A valine on one of the target's helices stood out at the binding site, a small nonpolar side chain among charged neighbours. The target was the DUF302 domain-containing protein from Sulfobacillus benefaciens, possibly a single domain of it, and the binder was a helical minibinder of 63 residues. All structures and outcomes here were computed by structure prediction, and none was tested experimentally.

Target sequence: MRGRGCKGMDKPFVVYEVPANPDIAVDQLTSVITSRKLVQYLVVNHRRDMTDNGVVDPPWAYTVIFGNPGAGAKFMATSPRVVSDLPVRIGIHGDAHRSVLVYHRMEHLLGLHDERLLVAGKAVDQLVEDLCQTVGGQVLEDELQ

Starting binder sequence: SREQYEADLRELERVVREALALLEPGDQRELRALVRDLARAGRSPLEQIDAAERFFAYAMFYR

Structure prediction before any mutation:
Amino acid sequence: MRGRGCKGMDKPFVVYEVPANPDIAVDQLTSVITSRKLVQYLVVNHRRDMTDNGVVDPPWAYTVIFGNPGAGAKFMATSPRVVSDLPVRIGIHGDAHRSVLVYHRMEHLLGLHDERLLVAGKAVDQLVEDLCQTVGGQVLEDELQ
Amino acid sequence: SREQYEADLRELERVVREALALLEPGDQRELRALVRDLARAGRSPLEQIDAAERFFAYAMFYR
């Protein structure tokens, strides 16, 4: 463990609550992403895809996949295997009144691959925190317990 | 404590080394100057780490 409190390494997930249903939350999040120097790669609509495959009463959920290609290239040049965990993914699930946004803390995830990417992972986490707060997110817990 | 201070210094060195490895040359020079200036101003290793991390995120994602 690092000597600096190790908070990021002990809390593998970050969770936010947004006072809007998942359809609204995903629109807000993707709008903020596209307003920045970020590339939105894919939005997975789980409810649609599950319904199309015969699931009854599927969860109201999305996965938003986005990143910064220039940064990603540098991270992969340092440790090619991080490709299994990039680009960043934010999950959204909820109901008619609220959504939960959740992602794997990138300091933790990239650090598991290569300790030389701990600073990079923390920087990505700062970016994602800014996105979540911009759409009105309130952090629920610094750790999943 | 002295042990914690020395650990913080090792962490600072690690943070700066990691950031320099990922930054373009101009940003590398700016980061080095930032950390040097904060040290001369008497800022703690933890304050220097925070500043270096904020600069790195800015240079990587906002510049």

In the starting model, the binder's first and third helices met the target around its Lys74 and from Arg116 to Asp130. Below, mutated residues always belong to the binder, and the partners they contact belong to the target.

## Design 1: positions 8, 49, 57 and 61

The first design had glutamate in place of Asp8, alanine in place of Ile49, proline in place of Ala57 and methionine in place of Phe61. Asp8 and Ile49 had no steady partners, Ala57 rested on target Ala123, and Phe61 lay among Asn68, Ala71, Phe75, Ala123, Val124 and Leu127.

The set was predicted to be very damaging and was dropped. No reliable complex emerged. Proline may have disrupted the third helix, and methionine may have filled the ring's space poorly, but the causes could not be separated.

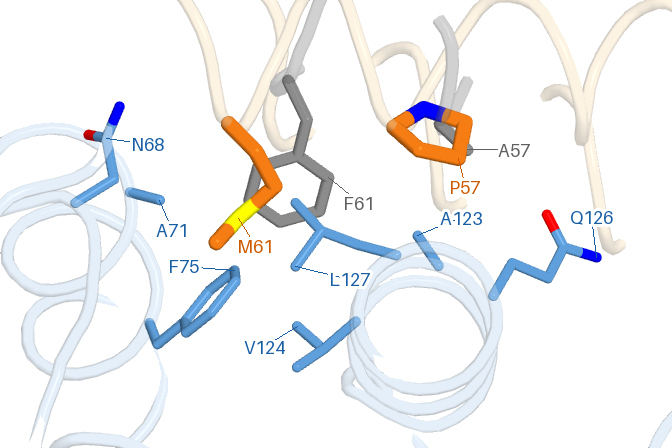
Methionine in place of Phe61 and proline in place of Ala57 near target Phe75, Ala123 and Leu127, with old side chains gray, new ones orange and target residues blue. The close-ups each come from a single predicted structure, whose polar contacts are dashed; some don't hold up in repeat predictions, and the text doesn't count them.

## Design 2: positions 4, 14, 22 and 62

This design carried phenylalanine in place of Gln4, glutamine in place of Arg14, phenylalanine in place of Leu22 and serine in place of Tyr62. Gln4 had no regular contact, and Arg14 grazed target Glu115 and Leu118. Leu22 lay against Lys74 and Phe75, while Tyr62 covered Leu127 and hydrogen-bonded to Asp130.

Predicted affinity was lower, so the starting design remained the running best. Phe4 reached target Arg2 and Phe22 added Leu117 and Ala120, but Gln14 and Ser62 held no steady contacts. Uncovering Leu127 may have outweighed the gains.

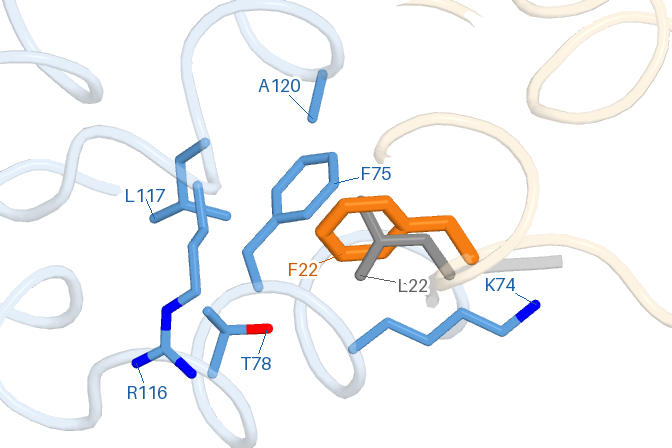
Phenylalanine in place of Leu22 near target Lys74, Phe75, Leu117 and Ala120.

## Design 3: positions 18, 56, 61 and 63

The mutations were proline in place of Glu18, methionine in place of Phe56, arginine in place of Phe61 and glutamine in place of Arg63. Glu18 had touched target Arg116 and Val119, hydrogen-bonding to the latter's backbone. Phe56 had covered Val119, Ala120 and Ala123, Phe61 had spanned the patch from Ala71 to Leu127, and Arg63 had brushed Lys37.

Predicted affinity was much lower, and nothing was kept. The binder shifted: Pro18 retained only Arg116, Met56 made faint contact, and Arg61 lay on Leu127 and Asp130. Losing both rings from a nonpolar surface probably contributed, as could proline within the first helix.

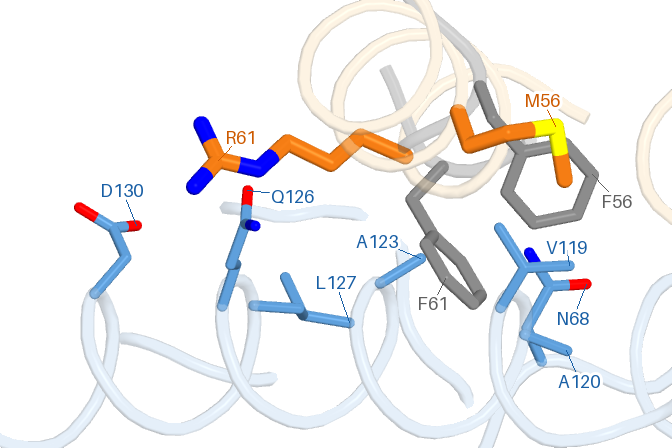
Arginine in place of Phe61 and methionine in place of Phe56 near target Val119, Ala123, Leu127 and Asp130.

## Design 4: positions 22, 54, 56 and 57

Next came lysine in place of Leu22, glycine in place of Arg54, histidine in place of Phe56 and arginine in place of Ala57. Arg54 had only skimmed target Gln126. Leu22 had packed against Lys74 and Phe75, and the other two against the helix bearing Ala123.

The combination was predicted to be very harmful and was discarded. The model found no dependable placement, plausibly because polar groups had replaced nonpolar packing and glycine had weakened the helix.

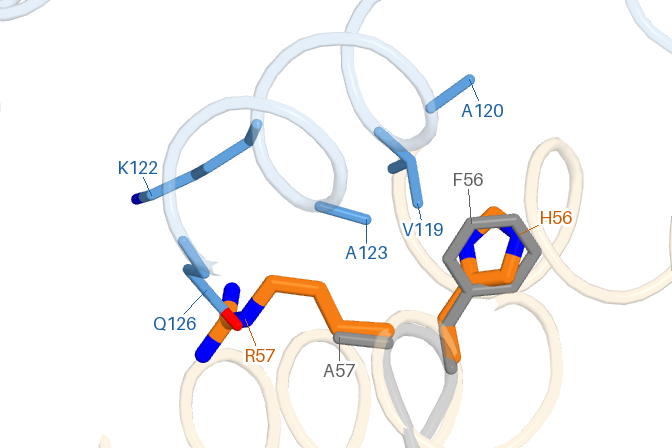
Arginine in place of Ala57 and histidine in place of Phe56, overlaid on the earlier pose near target Val119, Ala123 and Gln126.

## Design 5: position 49

The only mutation was aspartate in place of Ile49, a third-helix residue with no steady target contact.

It was predicted to be highly damaging and was rejected. No credible pose remained, which lost contacts could not explain. Isoleucine may have supported the binder's own helical packing, a role that suits a short, charged side chain poorly.

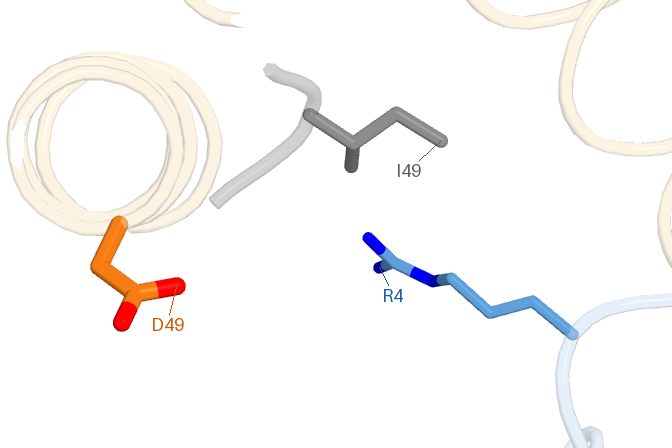
Aspartate in place of Ile49, overlaid on the earlier pose near target Arg4.

## Design 6: position 53

This design put tryptophan in place of Glu53, which had lain against target Lys122 and formed a salt bridge with it.

Predicted affinity fell sharply, and glutamate stayed. Trp53 touched Lys122, Ala123 and Gln126, but the salt bridge was gone, and binder Tyr62 lost Leu127 and Asp130. The bulky ring probably both left the lysine unpaired and disturbed the seating of the helix.

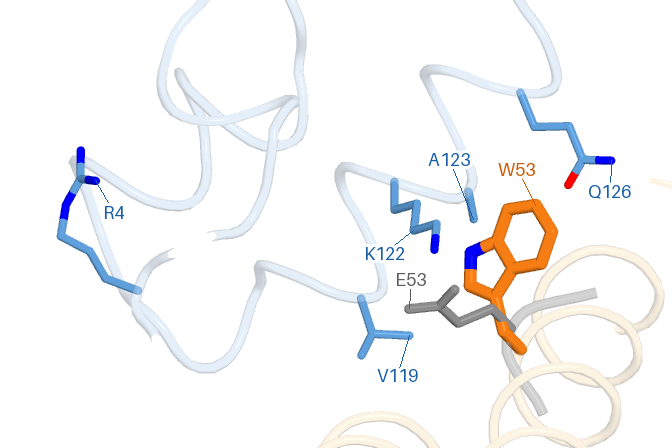
Tryptophan in place of Glu53 near target Lys122, Ala123 and Gln126.

## Design 7: positions 11, 18, 39 and 57

The design combined aspartate in place of Glu11, glutamine in place of Glu18, arginine in place of Ala39 and lysine in place of Ala57. Glu11 had paired with target Arg2, Glu18 had met Arg116 and Val119, and Ala57 had touched Ala123. Ala39, on the second helix, had no partner.

Together they were predicted to be tolerated, with no clear gain, and were not adopted. Gln18 added a hydrogen bond to the Glu115 backbone, and Lys57 formed a salt bridge with Asp130. However, Asp11 lost Arg2, and binder Val15 lost Val119. Gains and losses may have cancelled.

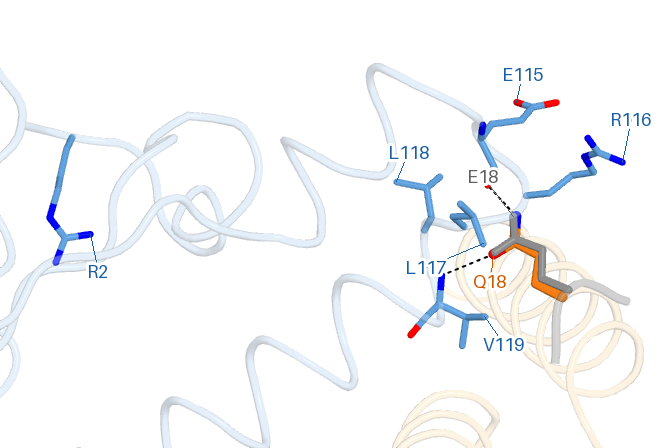
Glutamine in place of Glu18 near target Glu115, Arg116 and Val119.

## Design 8: position 24

Here tryptophan stood in place of Glu24, a loop residue that had formed a salt bridge with target Lys74.

The mutation was predicted to be very harmful and was set aside. The binder could not be placed with confidence. A large neutral ring could not supply the lysine's countercharge and may also have crowded the loop.

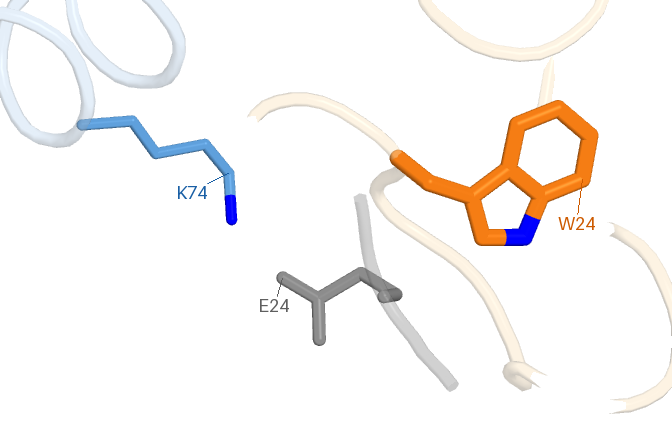
Tryptophan in place of Glu24, overlaid on the earlier pose near target Lys74.

## Design 9: position 56

This design had arginine in place of Phe56, whose ring had covered target Val119, Ala120 and Ala123.

Predicted affinity was far lower, and phenylalanine was retained. No trustworthy complex was obtained. Those small nonpolar target residues offered nothing to compensate a buried charge, and nearby Lys122 may have repelled it.

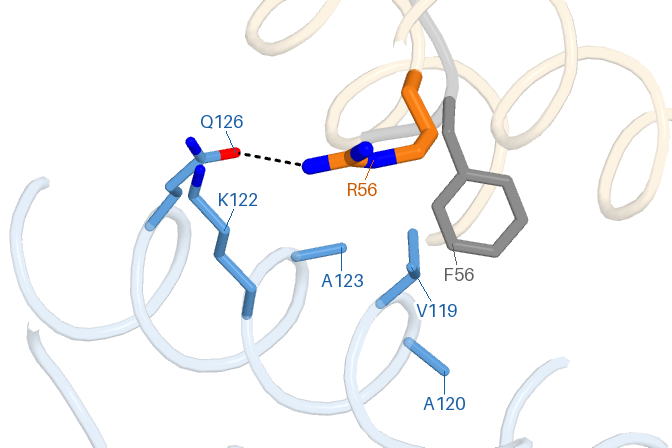
Arginine in place of Phe56 near target Val119, Ala120, Lys122 and Ala123.

## Design 10: position 24

The mutation was aspartate in place of Glu24, the loop partner of target Lys74.

It was predicted to be harmless but no improvement, so the running best was unchanged. Asp24 kept the salt bridge. Set beside the tryptophan result, this suggested that charge mattered here more than exact reach.

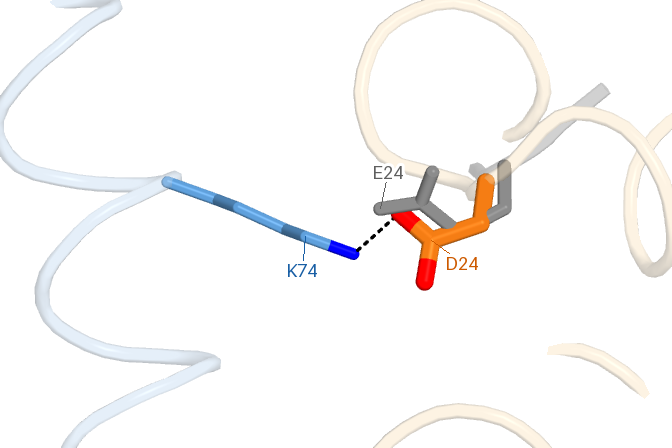
Aspartate in place of Glu24 near target Lys74.

## Design 11: positions 11, 14, 22 and 57

This design introduced proline in place of Glu11, lysine in place of Arg14, arginine in place of Leu22 and glycine in place of Ala57. Glu11 had paired with target Arg2, and Arg14 had lightly touched Glu115 and Leu118. Leu22 had met Lys74 and Phe75, and Ala57 had met Ala123.

The group was predicted to be severely damaging and was abandoned. No convincing pose was found. Proline and glycine both tend to destabilize helices, and Arg22 would have brought a like charge toward Lys74, so several causes were possible.

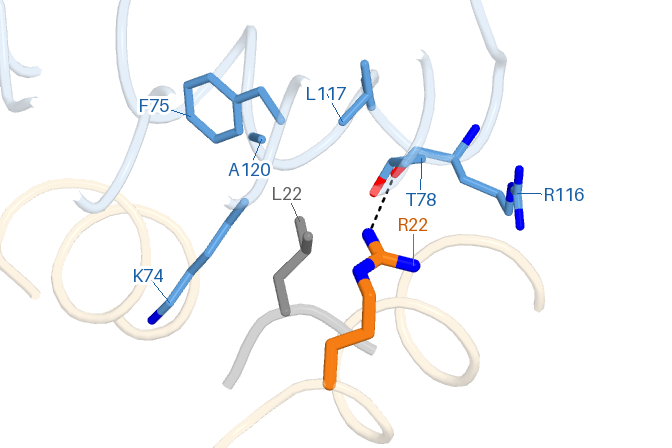
Arginine in place of Leu22 near target Lys74, Phe75 and Leu117.

## Design 12: position 18

Glutamine in place of Glu18 was now tested alone. The glutamate had packed against target Arg116 and Val119 and hydrogen-bonded to the Val119 backbone.

Predicted affinity was higher, and this design became the running best. Gln18 preserved those contacts and added a hydrogen bond to the Glu115 backbone. An amide can donate as well as accept hydrogen bonds, which probably suited this stretch of backbone better than a carboxylate. The companion mutations in design 7 had apparently masked the benefit.

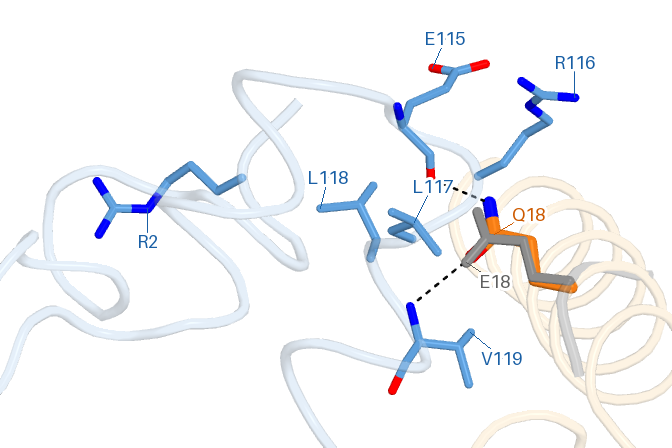
Glutamine in place of Glu18 beside target Glu115, Arg116, Leu118 and Val119.

## Design 13: position 61

With Gln18 carried forward, the next mutation was isoleucine in place of Phe61. The ring had contacted target Asn68, Ala71, Ala123, Val124 and Leu127.

This was predicted to be harmful and was not kept. Ile61 packed only on Leu127, with a hydrogen bond from its backbone to Asn68, and binder Tyr62 lost its bond to Asp130. Nonpolar character alone seemed insufficient, since the shorter, branched side chain could not span the patch.

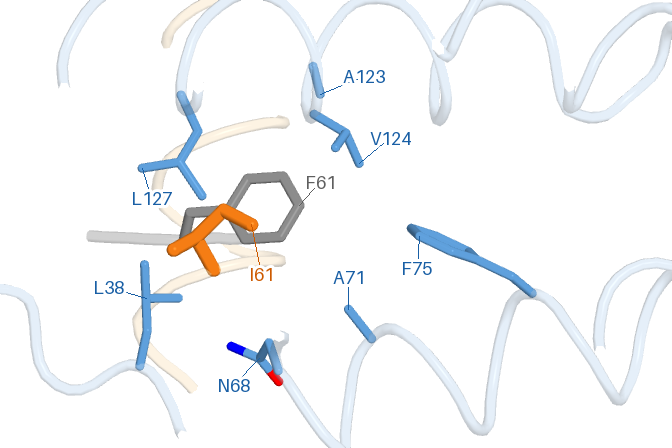
Isoleucine in place of Phe61 near target Asn68, Ala71, Val124 and Leu127.

## Design 14: position 21

This design had proline in place of Ala21, which sat late in the first helix without a steady target contact.

Predicted affinity was essentially unchanged, and alanine stayed. Pro21 also had no partner, though binder Val15 lost touch with target Val119. Proline may have cost little because the helix was about to end.

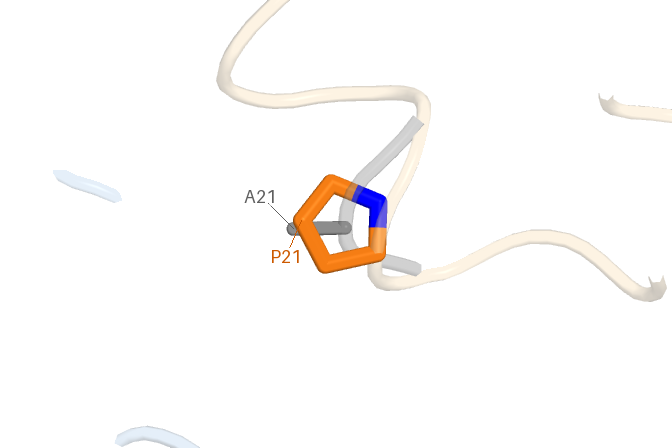
Proline in place of Ala21, with no target residue close enough to be drawn.

## Design 15: positions 22, 57, 61 and 62

The mutations were alanine in place of Leu22, leucine in place of Ala57, tyrosine in place of Phe61 and leucine in place of Tyr62. Leu22 had engaged target Lys74 and Phe75, Ala57 had touched Ala123, Phe61 had filled the patch around Val124, and Tyr62 had met Leu127 and Asp130.

Predicted affinity dropped steeply, and the set was discarded. The model gave no reliable arrangement. Reduced packing at position 22 or a buried hydroxyl at 61 could have contributed, but neither was tested alone.

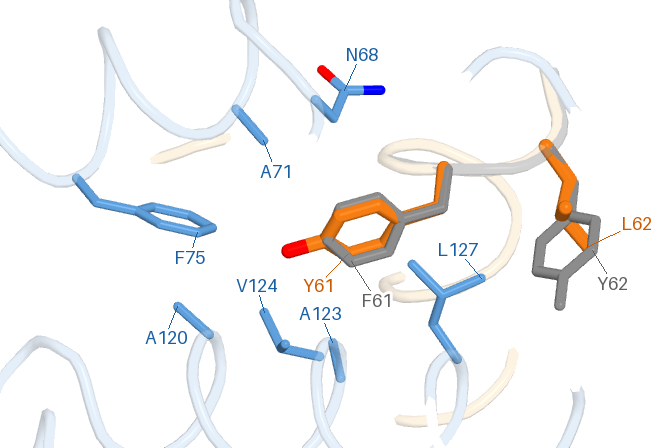
Tyrosine in place of Phe61 and leucine in place of Tyr62, overlaid on the earlier pose near target Ala71, Phe75, Val124 and Leu127.

## Design 16: positions 18, 24, 53 and 57

This design used arginine in place of Gln18, lysine in place of Glu24, aspartate in place of Glu53 and methionine in place of Ala57. Gln18 had bonded to the target backbone at Glu115 and Val119. The glutamates had paired with Lys74 and Lys122, respectively, and Ala57 had rested on Ala123.

The combination was predicted to be damaging, leaving the running best in place. Arg18 gained a salt bridge with Glu115 but lost the Val119 hydrogen bond. Asp53 kept Lys122, and Met57 extended to Leu127, while Lys24 lost contact altogether. The charge reversal beside Lys74 was a plausible contributor.

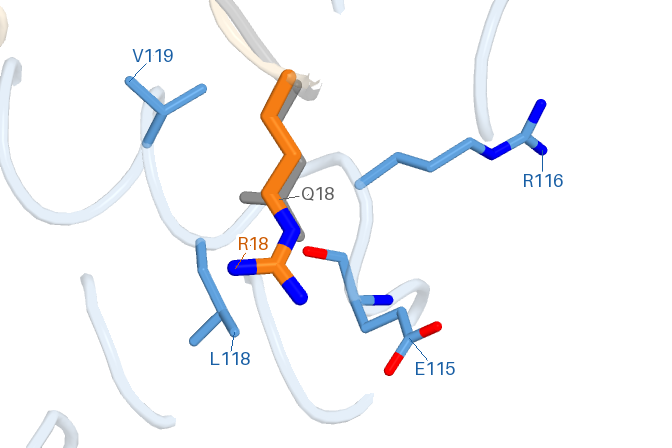
Arginine in place of Gln18 near target Glu115, Arg116 and Val119.

## Design 17: positions 13, 54, 59 and 62

The design contained arginine in place of Glu13, aspartate in place of Arg54, valine in place of Ala59 and phenylalanine in place of Tyr62. Glu13 and Ala59 had no steady partners, and Arg54 had grazed target Gln126. Tyr62 had covered Leu127 and hydrogen-bonded to Asp130.

These mutations were predicted to be advantageous, and all were carried into the new running best. Phe62 packed against Leu127 and Asp130 without the hydrogen bond, while the other three remained at most marginal contacts. Elsewhere, binder Leu46 reached target Met1 and binder Met60 reached Phe75. The third helix may have settled more favorably, but no single mutation could be credited.

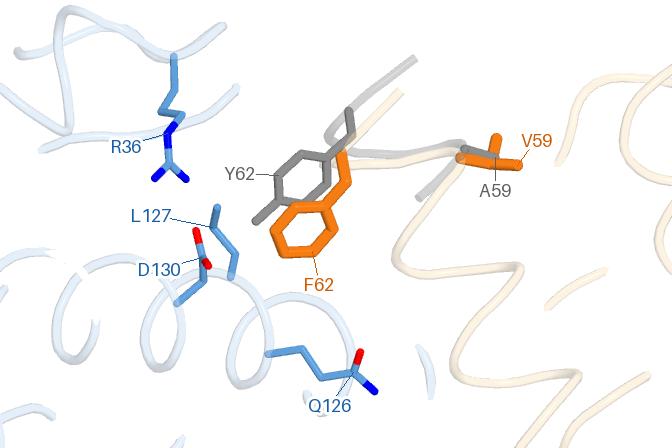
Phenylalanine in place of Tyr62 and valine in place of Ala59 near target Gln126, Leu127 and Asp130.

## Design 18: positions 18, 24, 53 and 56

This design had methionine in place of Gln18, aspartate in place of Glu24, asparagine in place of Glu53 and tyrosine in place of Phe56. Gln18 had bonded to the target's Glu115 and Val119 backbone, Glu24 had paired with Lys74, and Glu53 with Arg4 and Lys122. Phe56 had covered Val119, Ala120 and Ala123.

Predicted affinity was much lower, and the mutations were rejected. Asp24 and Tyr56 kept their predecessors' contacts, but Met18 lost the hydrogen bonds and Asn53 the salt bridges. These polar losses probably mattered, although an effect of the tyrosine hydroxyl could not be excluded.

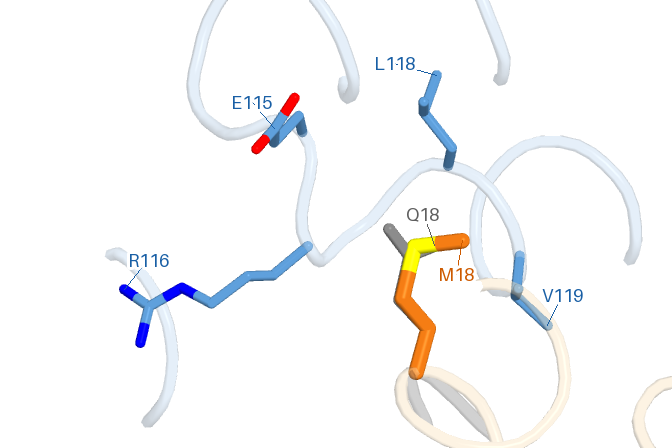
Methionine in place of Gln18 near target Glu115, Arg116 and Val119.

## The final design and the target's preferences

Design 17 was the best overall, with a confidently modelled interface and a predicted affinity far above that of the starting binder. It differed from the start by Arg13, Gln18, Asp54, Val59 and Phe62.

Final binder sequence: SREQYEADLRELRRVVRQALALLEPGDQRELRALVRDLARAGRSPLEQIDAAEDFFAYVMFFR

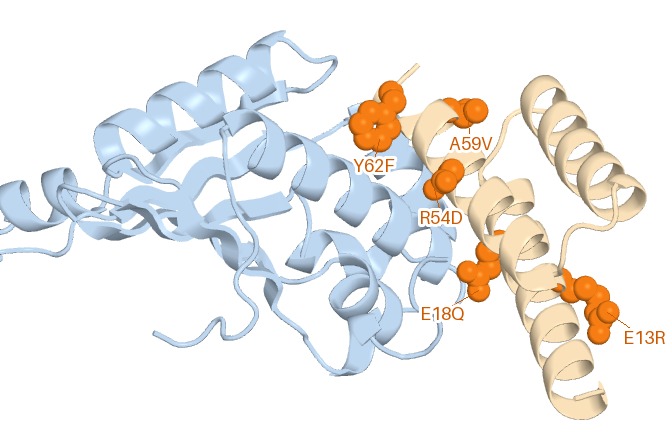
The whole final complex, with the target pale blue, the binder pale orange and the side chains that differ from the start as orange spheres.

The predictions favored a nonpolar centre, with binder Phe56 over target Val119, Ala120 and Ala123, and binder Phe61 across Ala71, Val124 and Leu127. Binder Val15, Leu22, Met60 and Phe62 extended this packing. Position 57 held alanine in the best design, though lysine was tolerated in one combination.

Around that centre, the predictions favored glutamine at binder position 18 for the target backbone at Glu115 and Val119, and acids facing the target's lysines: glutamate or aspartate at 24 for Lys74, and glutamate at 53 for Lys122. They argued against a positive charge at 56, isoleucine at 61, tryptophan in place of either acid, and aspartate at 49, even though that position had no steady target contact. Proline or glycine in mid-helix also looked best avoided, although that evidence came only from combined mutations.